# Fitting a nanobody to an acidic surface with a nonpolar patch

How do you cover a small nonpolar patch when it is surrounded by carboxylates? Leucine and alanine offer something to pack against, but the glutamates and aspartates beside them are costly to pull out of water unless they receive polar partners. That is the problem at this site on our target, an ATP-binding protein from Actinomycetota.

The target sequence is: MEIKIGIQHTARELNLESNLSAEEVEAAVAAALKDGGVLTLADEKDRKVLIPGSKIAYVELGEPTGRRVGFGAI

Our starting binder is a 114-residue nanobody: QVQLQESGGGLVQAGGSLRLSCAASGSISRFSVMGWYRQAPGKQREFVAISDGGIAIYAGSVKGRFTISRDNAKNTVYLQMNSLEPEDTAVYYCNVRNSRGDYWGQGTQVTVSA

Predicted starting complex, target first:
């Protein structure tokens, strides 16, 4: 599943591919937003992303496995 | 194929503890996610706890009472369940995942009596 994380005060969006379900990601985000927590996620290659909950603008959950984009994609 | 062997379920009184184990074997031996779901009678299967790349994620209802750990060398995940309540009564399913597949155990019954 692709996870996109928007960061406050920047146009940069973090992307990671995860084997987590949407429910599991939602639980991690909810915990991070409580009490000034930190969102910590790993991708399929164990790369870790740590984002203070106070700096998260949004989290977008994509379809499992990469989604084909229309024109120019296979 | 992946085979999952769950153990550690049983009957326990409220306030008690149990430790679940799940060993994964087969042709695929690496999993980024290993963890536990549960299903009570008449309810949908729900997320309990998972370990992804050494990061533990818990459902809110079990946070602080349950602890997940794993041994990557043995492809084994553990769930330490403390301060058990009757509402924790369910079949607990081991779940393991990687980029190639999502695999489920047969389930182990946990019953918490008042």
């Amino acid at each position: 599943m692709e996870i996109k994380i928007g960061i406050q005060h920047t146009a940069r969006e973090l992307n990671l591919e995860s084997n987590l379900s949407a429910e599991e990601v939602e639980a991690a985000v909810a915990a991070a937003l409580k009490d000034g927590g930190v969102l910590t996620l790993a991708d399929e290659k164990d790369r870790k992303v740590l984002i203070p909950g106070s700096k998260i603008a949004y989290v977008e959950l994509g379809e499992p496995t990469g989604r084909r984009v229309g024109f120019g994609a296979i | 194929q992946v085979q999952l062997q769950e153990s550690g379920g049983g009957l326990v009184q409220a306030g008690g503890s149990l430790r679940l184990s799940c060993a994964a074997s087969g042709s695929i031996s690496r999993f980024s996610v290993m963890g536990w779901y549960r299903q009570a009678p008449g309810k949908q299967r729900e997320f309990v706890a998972i370990s992804d790349g050494g990061i533990a994620i818990y459902a809110g209802s079990v946070k602080g009472r349950f602890t997940i750990s794993r041994d990557n060398a043995k492809n084994t995940v553990y769930l330490q369940m403390n301060s058990l309540e009757p509402e924790d009564t369910a079949v607990y399913y081991c779940n393991v995942r990687n980029s190639r597949g999502d695999y489920w155990g047969q389930g182990t019954q946990v019953t918490v009596s008042a």

Nothing here is measured in a lab: the structures are computed, and each effect is called from the predicted interface. Numbering is sequential along each chain, with no antibody scheme applied.

In the starting model, the binder's CDR2 does much of the packing. Its I57 rests on target L20, A27 and A28, and its I55 on target T40, L41, A42 and K48. Framework residues Y37 and F47 meet the target's helix, while R97 in CDR3 pairs with target E24. Every substitution is in the binder, and we compare each mutant with the best design so far, the reference.

## 1. R100V/D102S

R100V/D102S strengthens predicted binding to the target. It removes two opposite charges from CDR3, yet neither position holds a steady target contact before or after, so the contacts do not explain the gain. This mutant becomes the reference.

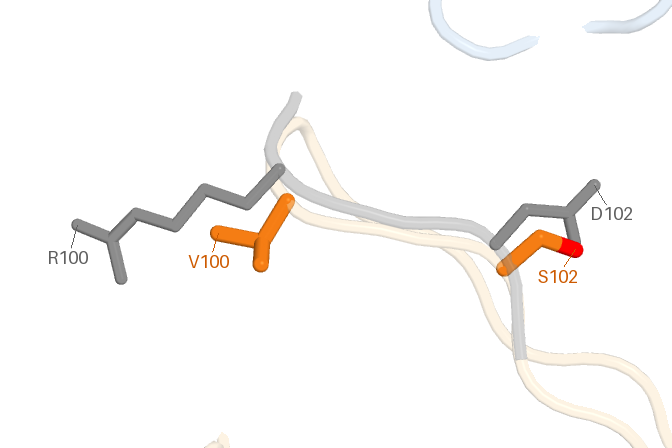
R100V/D102S, with no target residue near enough to draw; close-ups show old side chains in gray, new ones in orange and target residues in blue. The close-ups each come from a single predicted structure, whose polar contacts are dashed; the text counts only contacts that most of the models share.

## 2. I57R/R97T

For I57R/R97T, the predicted consequence for complex formation is a large loss. The binder can no longer be placed reliably, so we must reason from the old contacts. Arginine would bring a charge to the nonpolar patch under I57, and threonine cannot reproduce R97's salt bridge to target E24. Either could be responsible, and we keep neither.

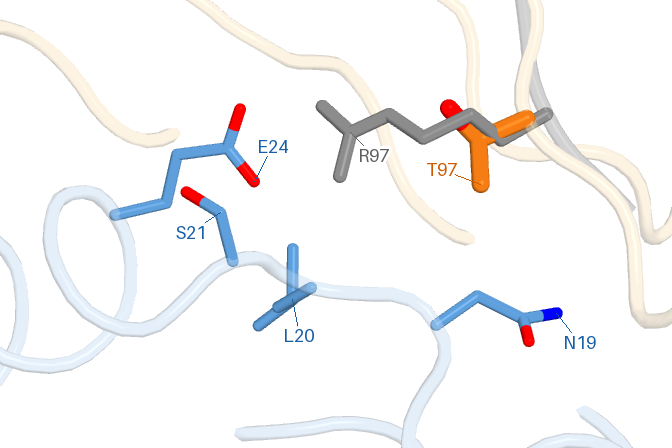
R97T, laid onto the reference pose, with target N19, L20, S21 and E24.

## 3. S32N

With S32N, predicted binding moves in no clear direction. This CDR1 position keeps its hydrogen bond to target N19, and the longer amide adds bonds to target D46 and the backbone of E44. Perhaps these only repay the cost of displacing water. The reference stands.

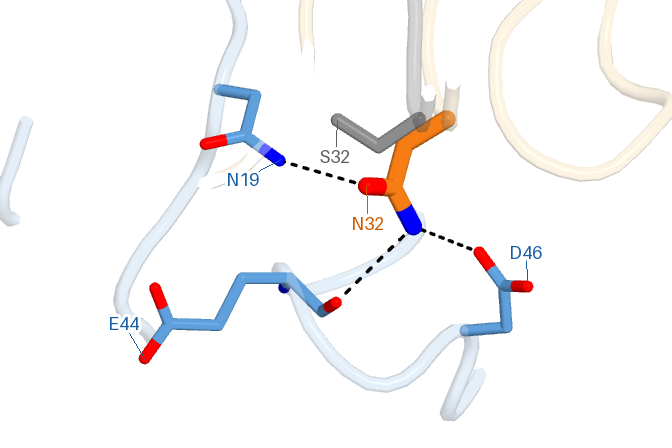
S32N beside target N19, E44 and D46.

## 4. G53D/I57L/N98Q

Now look at G53D/I57L/N98Q. The predicted call is greatly reduced binding, with no dependable pose. Binder G53 lies near target A42, D46 and K48, so aspartate might be repelled by D46. Leucine reshapes the packing at 57, and glutamine lengthens a CDR3 residue that grazes target N19. We cannot divide the blame, and all three are dropped.

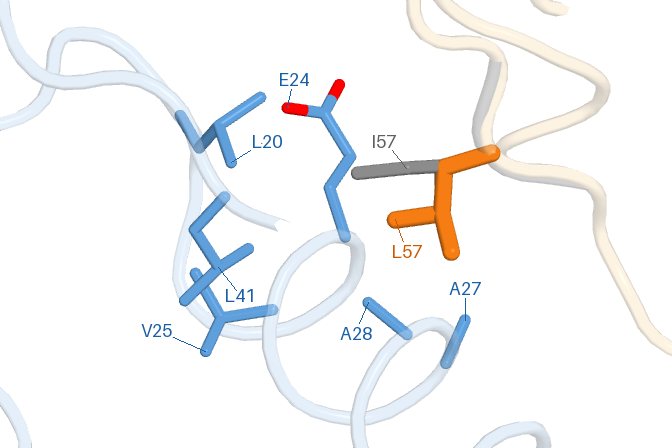
I57L, overlaid on the reference pose, near target L20, E24, A27 and A28.

## 5. I55N/Y58M

I55N/Y58M sharply weakens predicted binding, leaving the binder's placement uncertain. Asparagine puts a polar amide where I55 lies across the target's strands, plausibly spoiling that packing. Binder Y58 only brushes target A27, but its replacement may contribute too. We keep the reference.

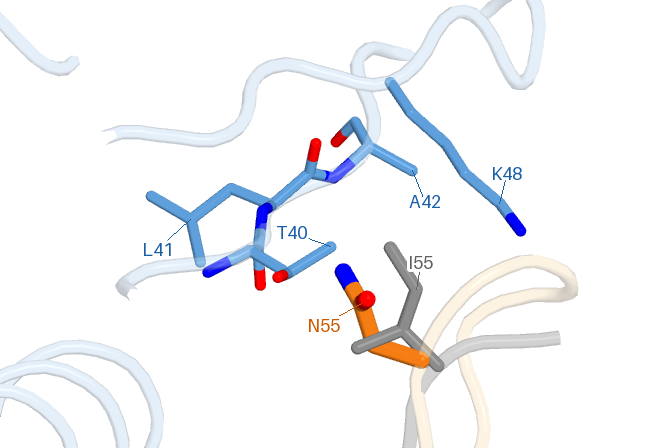
I55N, superimposed on the reference pose, with target T40, L41, A42 and K48.

## 6. N98Q

For N98Q alone, the computed consequence is a loss of binding. Both amides merely graze target N19, but contacts shift elsewhere. Binder S32 loses its hydrogen bond to N19, binder D52 is no longer close to target D46, and binder F31 and V33 gain packing on target D46 and L20, respectively. The extra methylene may be nudging neighbouring loops. We retain N98.

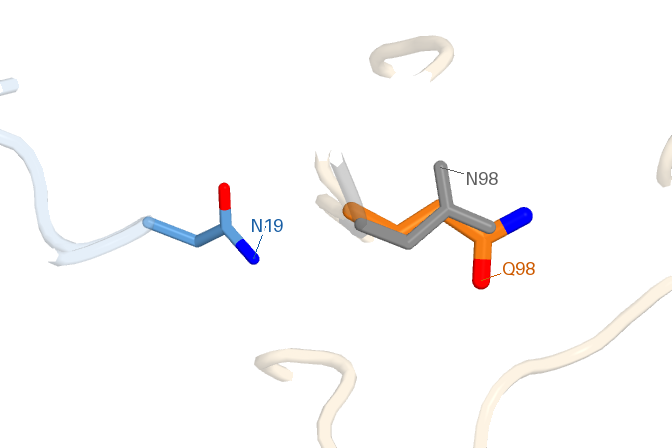
N98Q near target N19, with the old binder laid onto the new pose.

## 7. R30N/R97K

With R30N/R97K, expected binding stays about level. In CDR1, asparagine gives up the salt bridge that R30 makes to target D46 in the reference. K97 keeps the bridge to target E24 and trades a hydrogen bond to N19's backbone for packing on that residue, while binder V33 gains contact with target L20. Preserving the positive charge at 97 may be why the pair is tolerated. It is not carried forward.

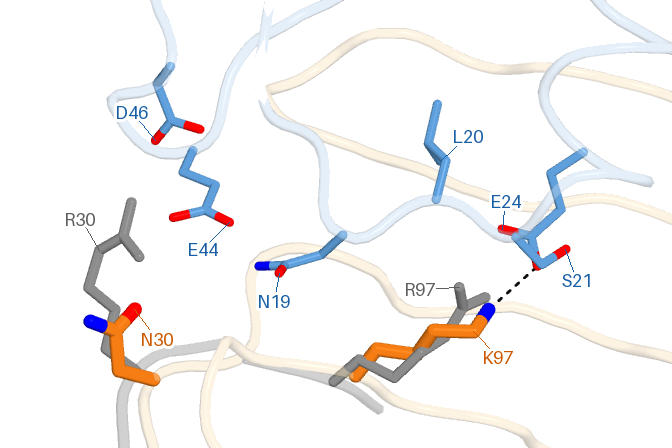
R30N/R97K with target residues including N19, E24, E44 and D46.

## 8. I55L/Y58S/S99T

Turn to I55L/Y58S/S99T. The prediction is much weaker binding, without a trustworthy pose. Leucine is as nonpolar as isoleucine but branches differently, and may fit the target's strands less well. Binder Y58 also loses its ring near target A27, and S99 gains a methyl near target N19 and E44, so the cause stays open. The reference is unchanged.

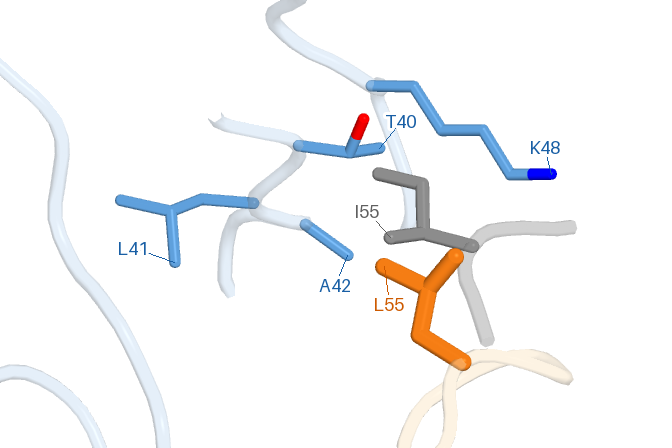
I55L against target T40, L41, A42 and K48.

## 9. I57L/R97H

I57L/R97H greatly weakens modelled binding, and no convincing pose emerges. Histidine is short and mostly neutral, probably a poor stand-in for arginine opposite target E24. Leucine may also sit badly on target L20, A27 and A28. We discard both.

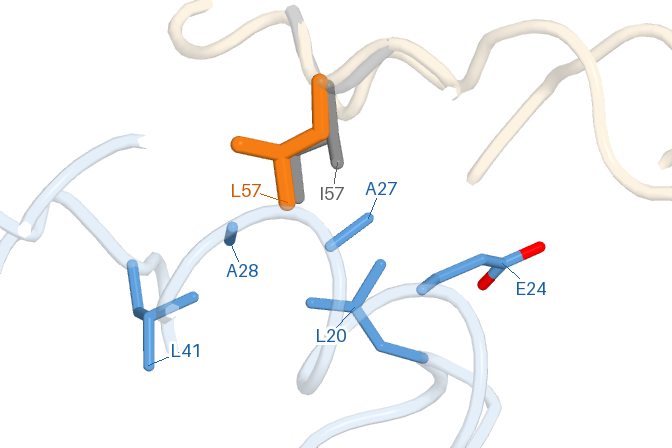
I57L, placed on the reference pose, with target L20, E24, A27, A28 and L41.

## 10. S32N/D52N/G53S

For S32N/D52N/G53S, the predicted consequence is a gain in binding. In the reference, CDR2's D52 packs against target L20 but holds a negative charge near target D46. Neutral N52 keeps that packing, adds target A42 and hydrogen-bonds to its backbone. Next door, S53 touches D46 and hydrogen-bonds to it. N32 bonds to target N19 and the E44 backbone, while binder I55 loses contact with A42.

Since S32N alone makes little difference, a reasonable inference is that swapping repulsion for hydrogen bonds in CDR2 helps, though the three may cooperate. All enter the new reference.

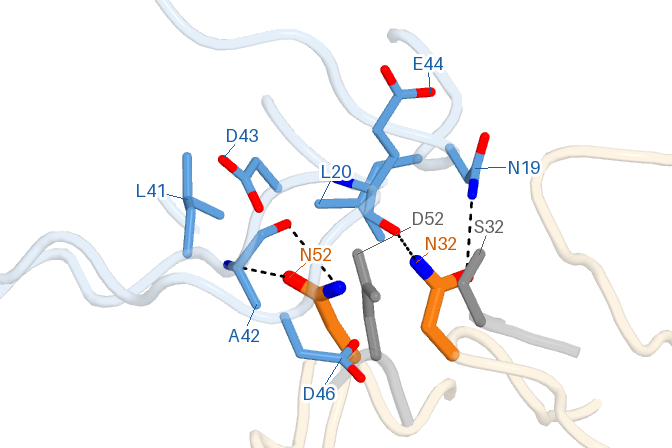
S32N/D52N with target residues including N19, L20, A42, E44 and D46.

## 11. N52T/I57M

With N52T/I57M, predicted binding heads steeply downward, and the pose becomes unreliable. Threonine may not reach the backbone of target A42 as N52 does, and flexible methionine may cover target L20, A27 and A28 less snugly than isoleucine. Neither is kept.

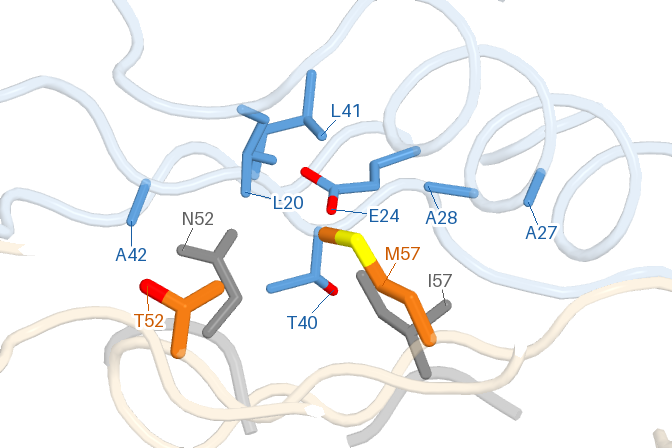
N52T/I57M with target residues including L20, A27, A28 and A42.

## 12. I50V

Consider I50V. The predicted call is enhanced binding. In CDR2, I50 touches target L20 and E24, whereas valine, one carbon smaller, touches only E24. A lost contact does not itself explain a gain, but the smaller side chain may let its neighbours settle more comfortably. V50 joins the reference.

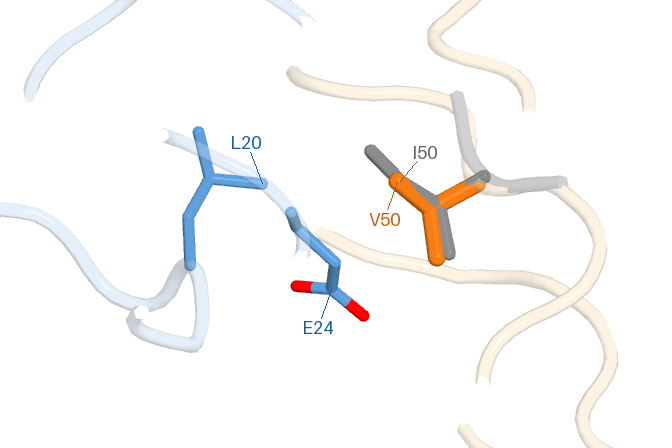
I50V beside target L20 and E24.

## 13. N52Y/G101S/S102N

N52Y/G101S/S102N severely weakens predicted binding. Tyrosine keeps position 52's contacts with target L20 and A42, including the backbone hydrogen bond, and neither CDR3 position makes steady contact. However, binder N32 loses its bond to the backbone of target E44 and S53 its packing on target D46, although F47 gains a backbone hydrogen bond to target E23. The bulky ring may disturb its polar neighbours, or losing glycine may strain CDR3. The reference holds.

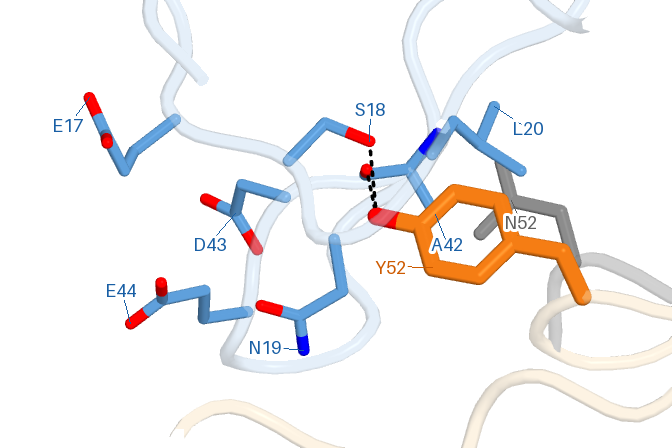
N52Y among target residues including N19, L20, A42 and E44.

## 14. N32H/N52D/S99P

For N32H/N52D/S99P, the modelled consequence is a large loss of binding. H32 keeps target N19 and E44 but loses the bond to D43's backbone. D52 restores the negative charge and loses the bond to target A42, while P99, like serine, only skims N19 and E44. Binder Y37 and R97 also lose hydrogen bonds to target S21 and the N19 backbone, respectively, suggesting that the disturbance spreads. We adopt none of these.

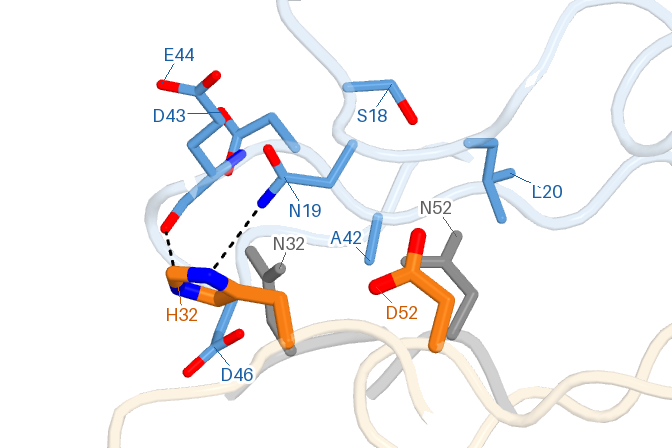
N32H/N52D with target residues including N19, A42, D43, E44 and D46.

## 15. V50A/S99Q

With V50A/S99Q, the trend in predicted binding is essentially flat. Alanine still touches target E24. Q99 now reaches target E44, packing and hydrogen-bonding there, and binder F47 gains a backbone bond to target E23, but binder N32 loses its bond to the E44 backbone. These changes may cancel, and the reference stays.

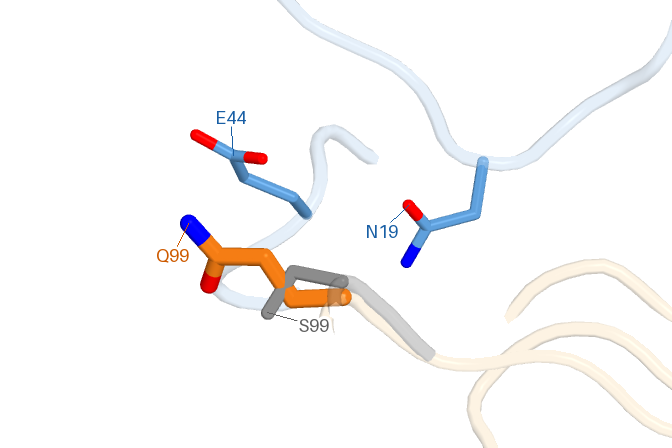
S99Q beside target N19 and E44.

## 16. Y58H

Take Y58H. The prediction is little or no change in binding. Either ring at this CDR2 position makes only glancing contact with target A27, which may explain the tolerance. We keep tyrosine.

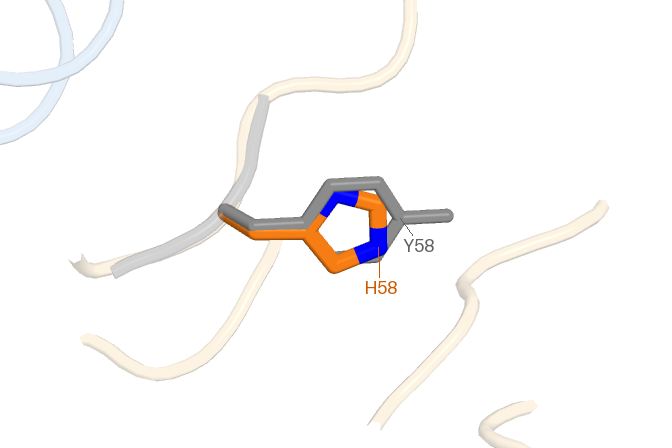
Y58H, with no target residue near enough to draw.

## 17. I57G/S99P

I57G/S99P drastically weakens predicted binding, and the binder has no reliable placement. Glycine removes the side chain covering target L20, A27 and A28, a likely source of the loss, though proline may also constrain CDR3 near target N19 and E44. Both are set aside.

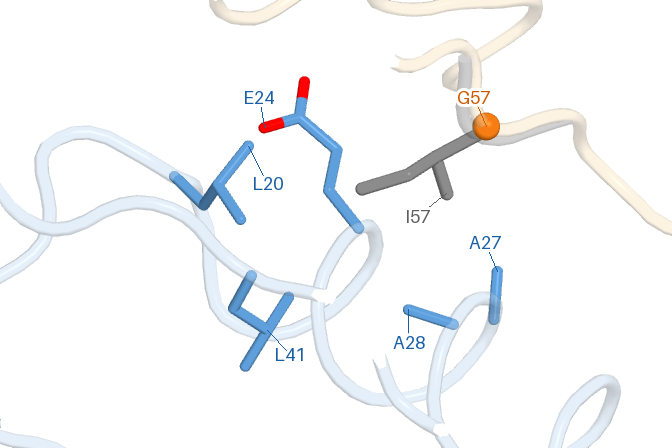
I57G, laid onto the reference pose, with target L20, E24, A27, A28 and L41.

## What this target wants

The best design overall is mutant 12, carrying S32N/I50V/D52N/G53S/R100V/D102S. Its predicted binding is far better than the start's, although the modelled interface is only moderately confident.

Its sequence is: QVQLQESGGGLVQAGGSLRLSCAASGSISRFNVMGWYRQAPGKQREFVAVSNSGIAIYAGSVKGRFTISRDNAKNTVYLQMNSLEPEDTAVYYCNVRNSVGSYWGQGTQVTVSA

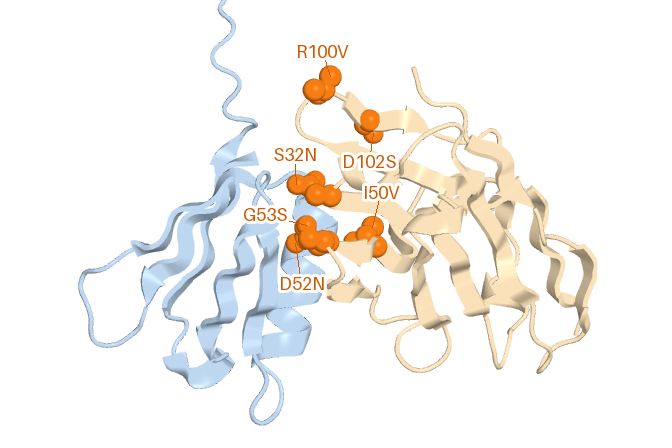
The whole final complex, with the target pale blue, the binder pale orange and side chains that differ from the start as orange spheres.

The predictions favor isoleucine at binder positions 55 and 57, one on the target's strands and the other on its L20, A27 and A28 patch. Every mutant replacing either fares far worse, even with leucine, though each carries other substitutions too. Around target E24, they favor a positive residue at 97, arginine or lysine, and a small nonpolar one at 50, where valine beats isoleucine. Framework Y37 and F47 also engage this helix but are never varied.

Along the target's acidic loop, the favored combination is compact, neutral hydrogen-bonding side chains: binder N32, N52 and S53. The predictions also prefer asparagine to glutamine at 98, and V100 with S102 for reasons the contacts do not reveal. With the caution that these lessons come from combined substitutions, they argue against acidic residues at 52 or 53, a bulky ring at 52, losing the charge at 97, and reshaping the isoleucines at 55 and 57.